User: The target is endolysin: MEMSSNGINMLKGFEGCRLAAYQDSVGVWTIGYGWTQPVNDVPVGKGMTITQETADSLLCSGLVQYEKGVTGLVKVTINQNQFDALVDFAYNLGVKALEGSTLLKKLNAGDYAGAAAEFPKWNKAGGKVLPGLVKRREAERTLFLA
The starting minibinder is: QPAFELTEETRKAMYEFLVKQFRYGPSKIHSKTPSELREAAEKIVEAAGEAKDQEEAYEIIDRKFDEFLQQ

In silico complex, binder last:
């Protein structure tokens, strides 16, 4: 199963896109939707620019590992909206965060409503609830329940 | 239930989780240098090795990140 265009558009809205390379908080050269690997075999570095088309292509290629991660973890039937929500969750927080979560445990026990209720619990950074994470978890939960 | 282990794979995933949180981080994150943030992230992830399971490990990461920001 692959993320739908609707799911990708939601993810793009939360991730933001930079077409000129920049360094993140820990000094890693980054471009597009958080891409840190080579672009056409050229390491991301100072002065690199890409088109929006290239940023989108890199995002789609980078989603494959998250799509496969979600597919490998989910042991019950899910629809496209639920898949998209879980991929966005895994993209933002990591496949390992999903793997160890009560969300996944409830989902794999067939408790879809209970799994949906777990999304809002992942809204903190450094002990503080962040409005951006609240909004993202709410969007994921709404899509999961649709 | 197998005991939680901070493997190389899990260490990398938790480091990446924490570094991504720096993007959303509270205003205090901006008073830290990249070197300070890398060092803090490594120490916080090591502390998560005390967890009984992965979910507790992520709770420890959040708590230790909060403590770091209070310094």
């Amino acid at each position: 199963m692959e993320m739908s265009s609707n799911g990708i558009n939601m993810l793009k809205g939360f991730e933001g896109c930079r077409l000129a390379a920049y360094q993140d908080s820990v000094g890693v050269w980054t471009i597009g939707y958080g891409w840190t690997q080579p672009v056409n075999d050229v390491p991301v570095g100072k002065g690199m620019t890409i088109t929006q088309e290239t940023a989108d292509s890199l995002l789609c290629s980078g989603l494959v590992q998250y799509e496969k991660g979600v597919t490998g973890l989910v042991k019950v039937t899910i629809n496209q909206n639920q898949f998209d929500a879980l991929v966005d969750f895994a993209y933002n927080l990591g496949v390992k965060a999903l793997e160890g979560s009560t969300l996944l445990k409830k989902l794999n026990a067939g408790d879809y409503a209970g799994a949906a209720a777990e999304f809002p619990k992942w809204n903190k950074a450094g002990g503080k609830v962040l409005p951006g994470l609240v909004k993202r978890r709410e969007a994921e939960r709404t899509l999961f329940l649709a | 239930q197998p005991a939680f282990e901070l493997t190389e794979e899990t260490r990398k995933a938790m480091y990446e989780f924490l570094v991504k949180q720096f993007r959303y981080g509270p205003s205090k994150i901006h008073s830290k240098t990249p070197s300070e943030l890398r060092e803090a992230a490594e120490k916080i992830v090591e502390a998560a090795g005390e967890a009984k399971d992965q979910e507790e490990a992520y709770e420890i990461i959040d708590r230790k990140f909060d403590e770091f920001l209070q310094q």

Advisor: All structures and binding outcomes here are computed predictions, not measurements.

User: Would the K20L variant outcompete the starting binder for the target?

Advisor: No, it is predicted to lose by a wide margin. Binder Lys20, in helix 1, hydrogen-bonds to the backbone of target Tyr91. Leucine's side chain cannot make that bond, which may be why the variant has no reliable modelled placement. The starting binder remains the parent sequence.

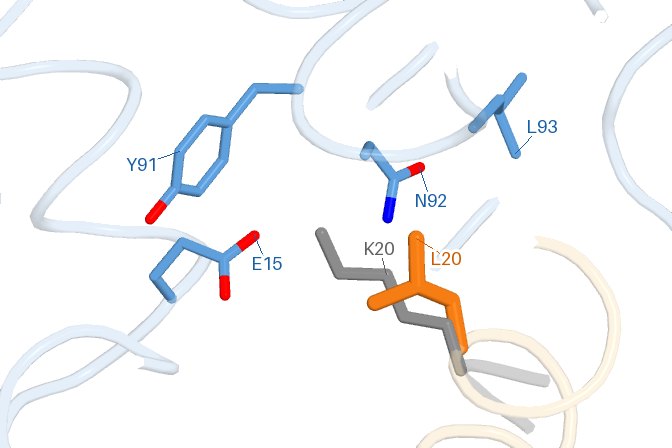
K20L with target Glu15, Tyr91, Asn92 and Leu93, showing the old side chain in gray, the new in orange and target residues in blue. Here and below, any dashes link polar atoms that lie close in one sampled model; the discussion ignores those that don't recur across predictions.

User: Is the Q21R variant a stronger binder?

Advisor: Yes, it is predicted to be stronger. At this helix 1 position, both residues hydrogen-bond to the backbone of target Lys124 and rest against Ala125. Binder Asp62 gains contact with that alanine, while binder Arg23 and Tyr24 lose their bonds to target Glu15 and Asn92, respectively. These shifts do not clearly explain the gain. Q21R joins the parent sequence.

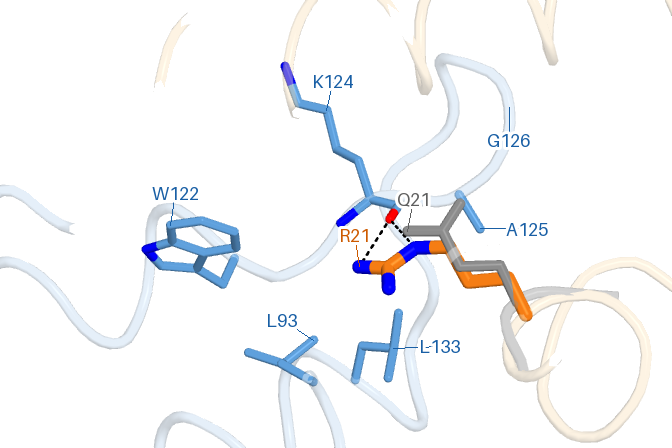
Q21R with target Trp122, Lys124, Ala125 and Leu133.

User: I'm thinking about P34Q with Y58W. Worth it?

Advisor: Probably not; binding is predicted to fall sharply. Binder Pro34, in helix 2, lies against target Val26. Binder Tyr58, in helix 3, contacts target Ala97 and Trp122 and hydrogen-bonds to the alanine's backbone. The variant has no convincing fit. Added polarity at 34 or bulk at 58 could be responsible, but their effects cannot be separated.

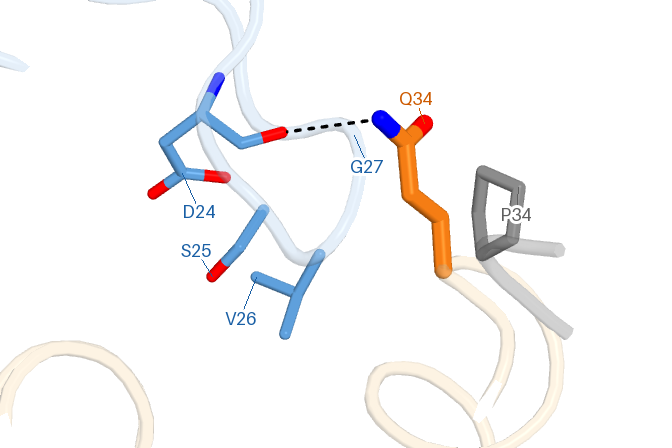
P34Q with target Asp24, Ser25, Val26 and Gly27.

User: What's the binding outcome of M14F?

Advisor: A large predicted reduction, with no dependable bound arrangement. Binder Met14, in helix 1, has no lasting target contact, so the interface offers no explanation. A rigid ring might disturb the binder's own packing.

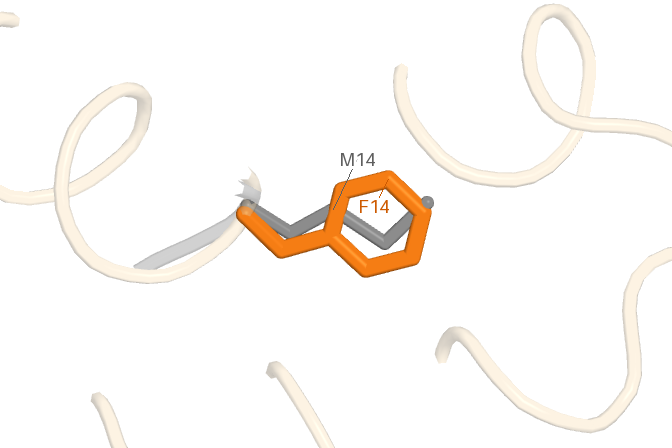
M14F, with no target residue close enough to draw.

User: I'm deciding whether to order K28E. Does it bind better or worse than the parent sequence?

Advisor: Much worse, by prediction. Binder Lys28, in a loop, has no steady partner on the target. Glutamate forms a salt bridge with target Lys128, and binder Arg23 regains its bridge to target Glu15, though binder Asp62 loses target Ala125. The contacts leave so large a drop unexplained.

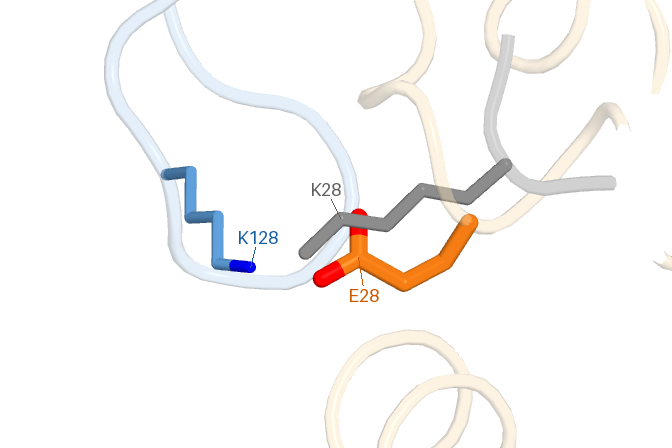
K28E with target Lys128.

User: Is V19H tolerated without loss of affinity?

Advisor: No, much of the predicted affinity is lost. Binder Val19, in helix 1, makes a nonpolar contact with target Val26. The larger, more polar histidine may suit that partner poorly, and the variant cannot be placed reliably.

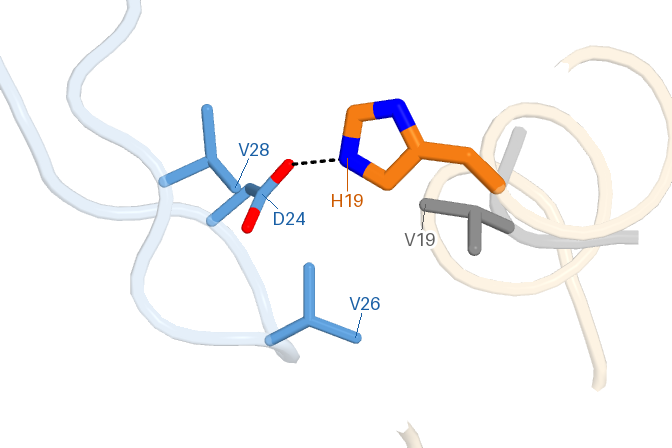
V19H with target Asp24, Val26 and Val28.

User: Would A13E outcompete the parent sequence?

Advisor: No, it is expected to lose badly. Binder Ala13, in helix 1, sits against target Lys96. Although glutamate offers the opposite charge, no credible complex emerges, suggesting that a small side chain matters more here.

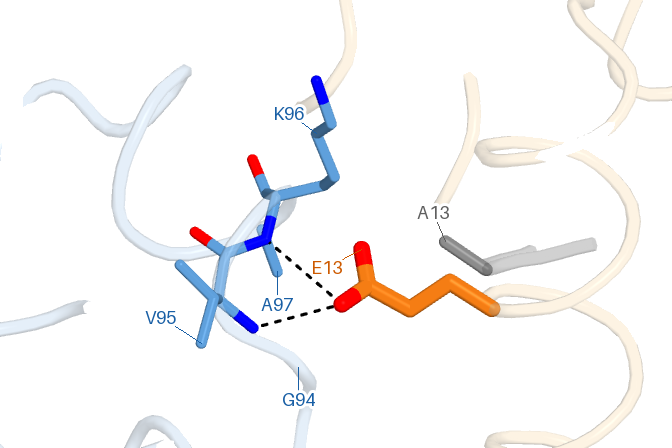
A13E with target Gly94, Val95, Lys96 and Ala97.

User: Is the L69E variant a stronger binder?

Advisor: No, it is modelled as far weaker, with an uncertain position on the target. Binder Leu69, in helix 3, only grazes target Gly126, which hardly explains the loss. A charge might unsettle the binder's helical packing.

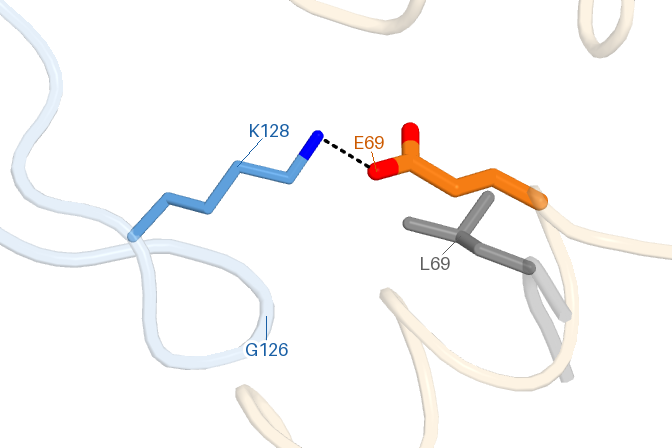
L69E with target Gly126 and Lys128.

User: Is E9D together with R23L worth a round?

Advisor: Probably not; a steep fall in binding is predicted. In helix 1, binder Glu9 forms a salt bridge with target Lys96, while binder Arg23 brushes target Asp24, Ser25, Thr30 and Gly34. The variant finds no well-defined fit. Aspartate shortens the reach and leucine removes a charge, but neither replacement can be blamed alone.

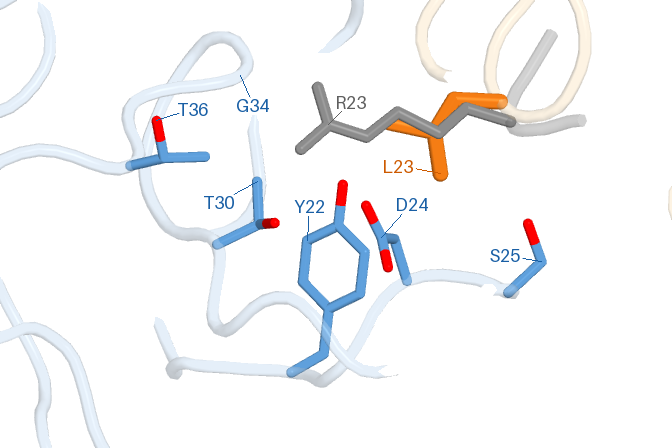
R23L with target Asp24, Ser25, Thr30 and Gly34.

User: What's the binding outcome of K28E with Q54L?

Advisor: A predicted improvement. Binder Glu28 again pairs with target Lys128. In helix 3, binder Gln54 touches target Gly100 and hydrogen-bonds to the Lys96 backbone; leucine gives up that bond and lies against target Glu99 and Gly100. Binder Arg21 gains target Leu133, binder Tyr58 gains target Lys96, and binder Glu55 escapes the like charge of target Glu118.

Since K28E alone does badly on the same parent sequence, Q54L appears to make the difference, though it is not tried alone. Both replacements are carried forward.

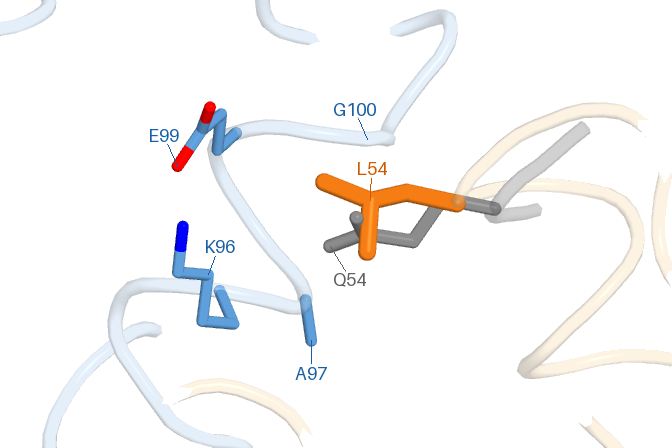
Q54L with target Lys96, Ala97, Glu99 and Gly100.

User: Before I order R21Y, does it bind better or worse than the new parent sequence?

Advisor: Worse; computed binding drops greatly. Tyrosine keeps binder Arg21's hydrogen bond to the target Lys124 backbone and its contacts with target Ala125 and Leu133, and even removes a like charge near target Arg137. Among other shifts, however, binder Asp62 loses its hold on target Gly126 and Gly127. The stiff ring may change how this target loop is held. Arginine stays.

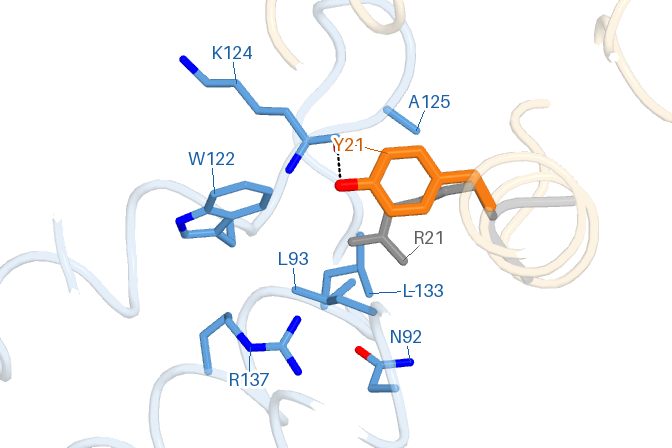
R21Y with target Lys124, Ala125, Leu133 and Arg137.

User: Is G25I tolerated without loss of affinity?

Advisor: Yes, and predicted affinity even improves. Binder Gly25, in a loop, scarcely reaches target Leu130, whereas isoleucine nestles against it, plausibly burying more nonpolar surface. Binder Glu55 also gains a salt bridge with target Lys105, while binder Pro26 and Asp66 lose target Ala125 and Gly127, respectively. G25I enters the parent sequence.

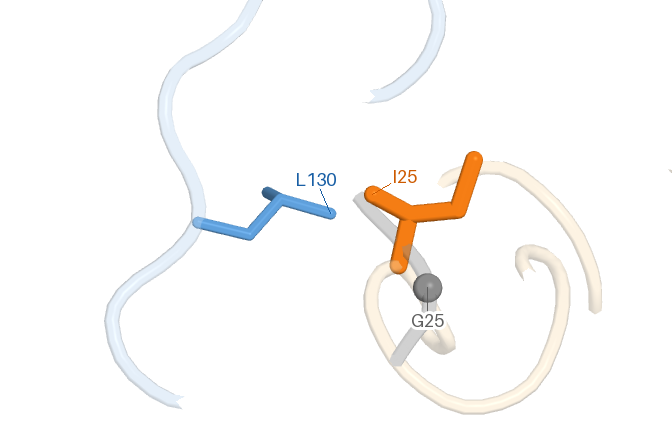
G25I with target Leu130.

User: Would Y15T outcompete the parent sequence?

Advisor: No, it is predicted to fall far behind, with no trustworthy placement. Binder Tyr15, in helix 1, only skims target Val26, too little to explain this. Losing the ring, or adding a β-branched residue, may destabilize the helix.

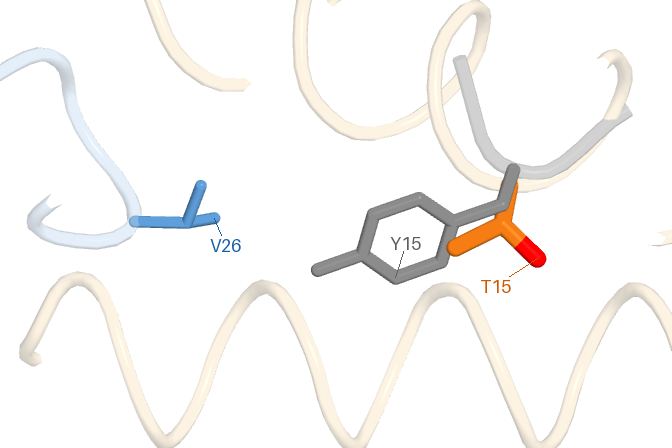
Y15T with target Val26, the variant laid onto the earlier design's pose.

User: Is the L54S variant a stronger binder?

Advisor: No, it is expected to bind about as well. Serine keeps binder Leu54's contact with target Gly100 but loses Glu99. Binder Glu55 trades target Lys105 for Ser101 and Thr102, and binder Tyr58 loses target Lys96. A large nonpolar side chain thus seems unnecessary, and the earlier gain may owe more to removing glutamine. The parent sequence keeps leucine.

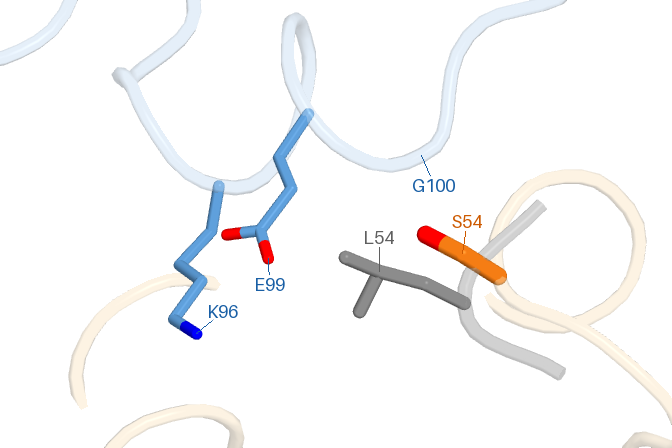
L54S with target Lys96, Glu99 and Gly100.

User: I'm considering F65L. Worth it?

Advisor: Probably, yes. A gain in binding is predicted. Like binder Phe65 in helix 3, leucine rests against target Ala125 and Gly126, so the contacts do not reveal why. A smaller side chain may fit this loop more comfortably. F65L is kept.

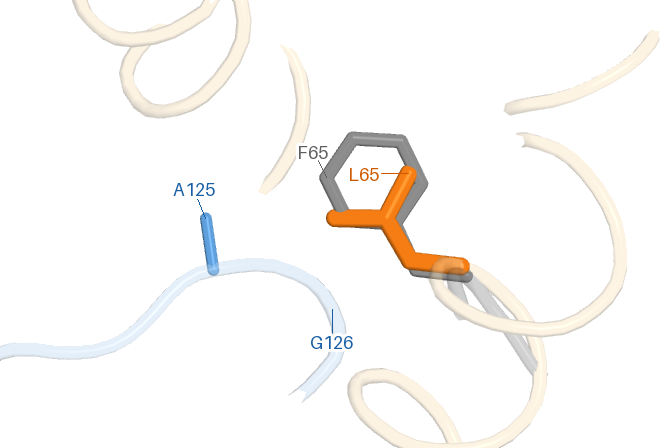
F65L with target Ala125 and Gly126.

User: What's the binding outcome of G49A?

Advisor: No meaningful shift is predicted. Neither residue at this helix 2 position keeps contact with the target, and the parent sequence retains glycine.

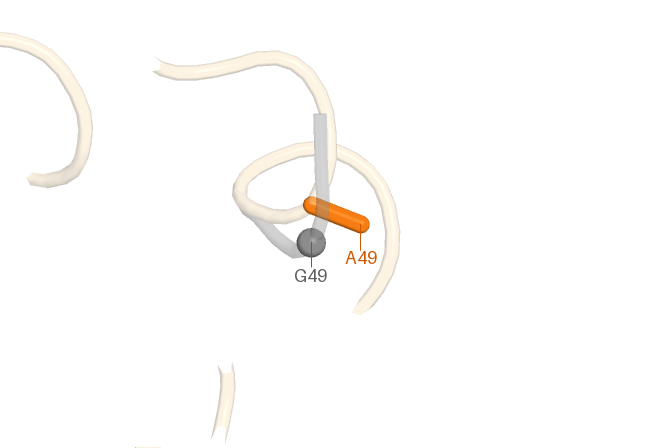
G49A, with no target residue near enough to show.

User: Which design is best overall, and what does this target want?

Advisor: The best carries Q21R, G25I, K28E, Q54L and F65L: QPAFELTEETRKAMYEFLVKRFRYIPSEIHSKTPSELREAAEKIVEAAGEAKDLEEAYEIIDRKLDEFLQQ

Its interface is confidently modelled, and it is predicted to bind far better than the starting binder.

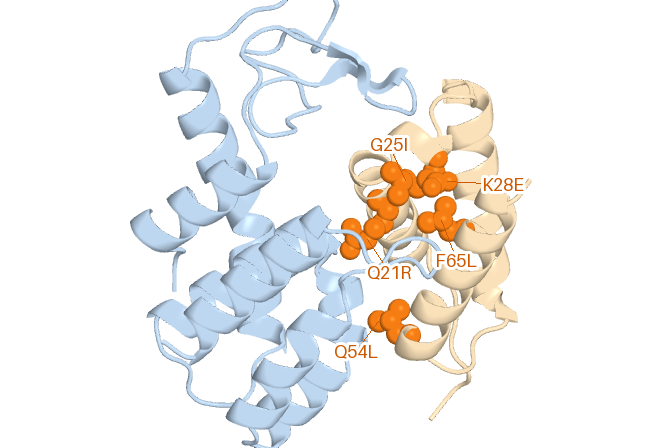
The final complex, with the target pale blue, the binder pale orange and side chains that differ from the start as orange spheres.

Along the target's stretch from Lys124 to Leu133, the predictions favor binder Arg21 over glutamine or tyrosine, aliphatic side chains at 25 and 65, and Asp62 bonding to the backbone of target Gly126 and Gly127. Target Val26 takes nonpolar contacts from binder Val19, Phe22 and Pro34. Target Lys96 meets the binder's acidic Glu9, small Ala13 and aromatic Tyr58, which joins binder Phe17 against target Trp122. The binder's basic Lys20 and Arg23 pair with target Glu15. Binder position 54 accepts leucine or serine.

The predictions disfavor leucine at binder position 20, larger polar residues at 13 and 19, and Glu28 while Gln54 remains. They also favor keeping binder Met14, Tyr15 and Leu69, where the replacements tried are costly despite little or no target contact.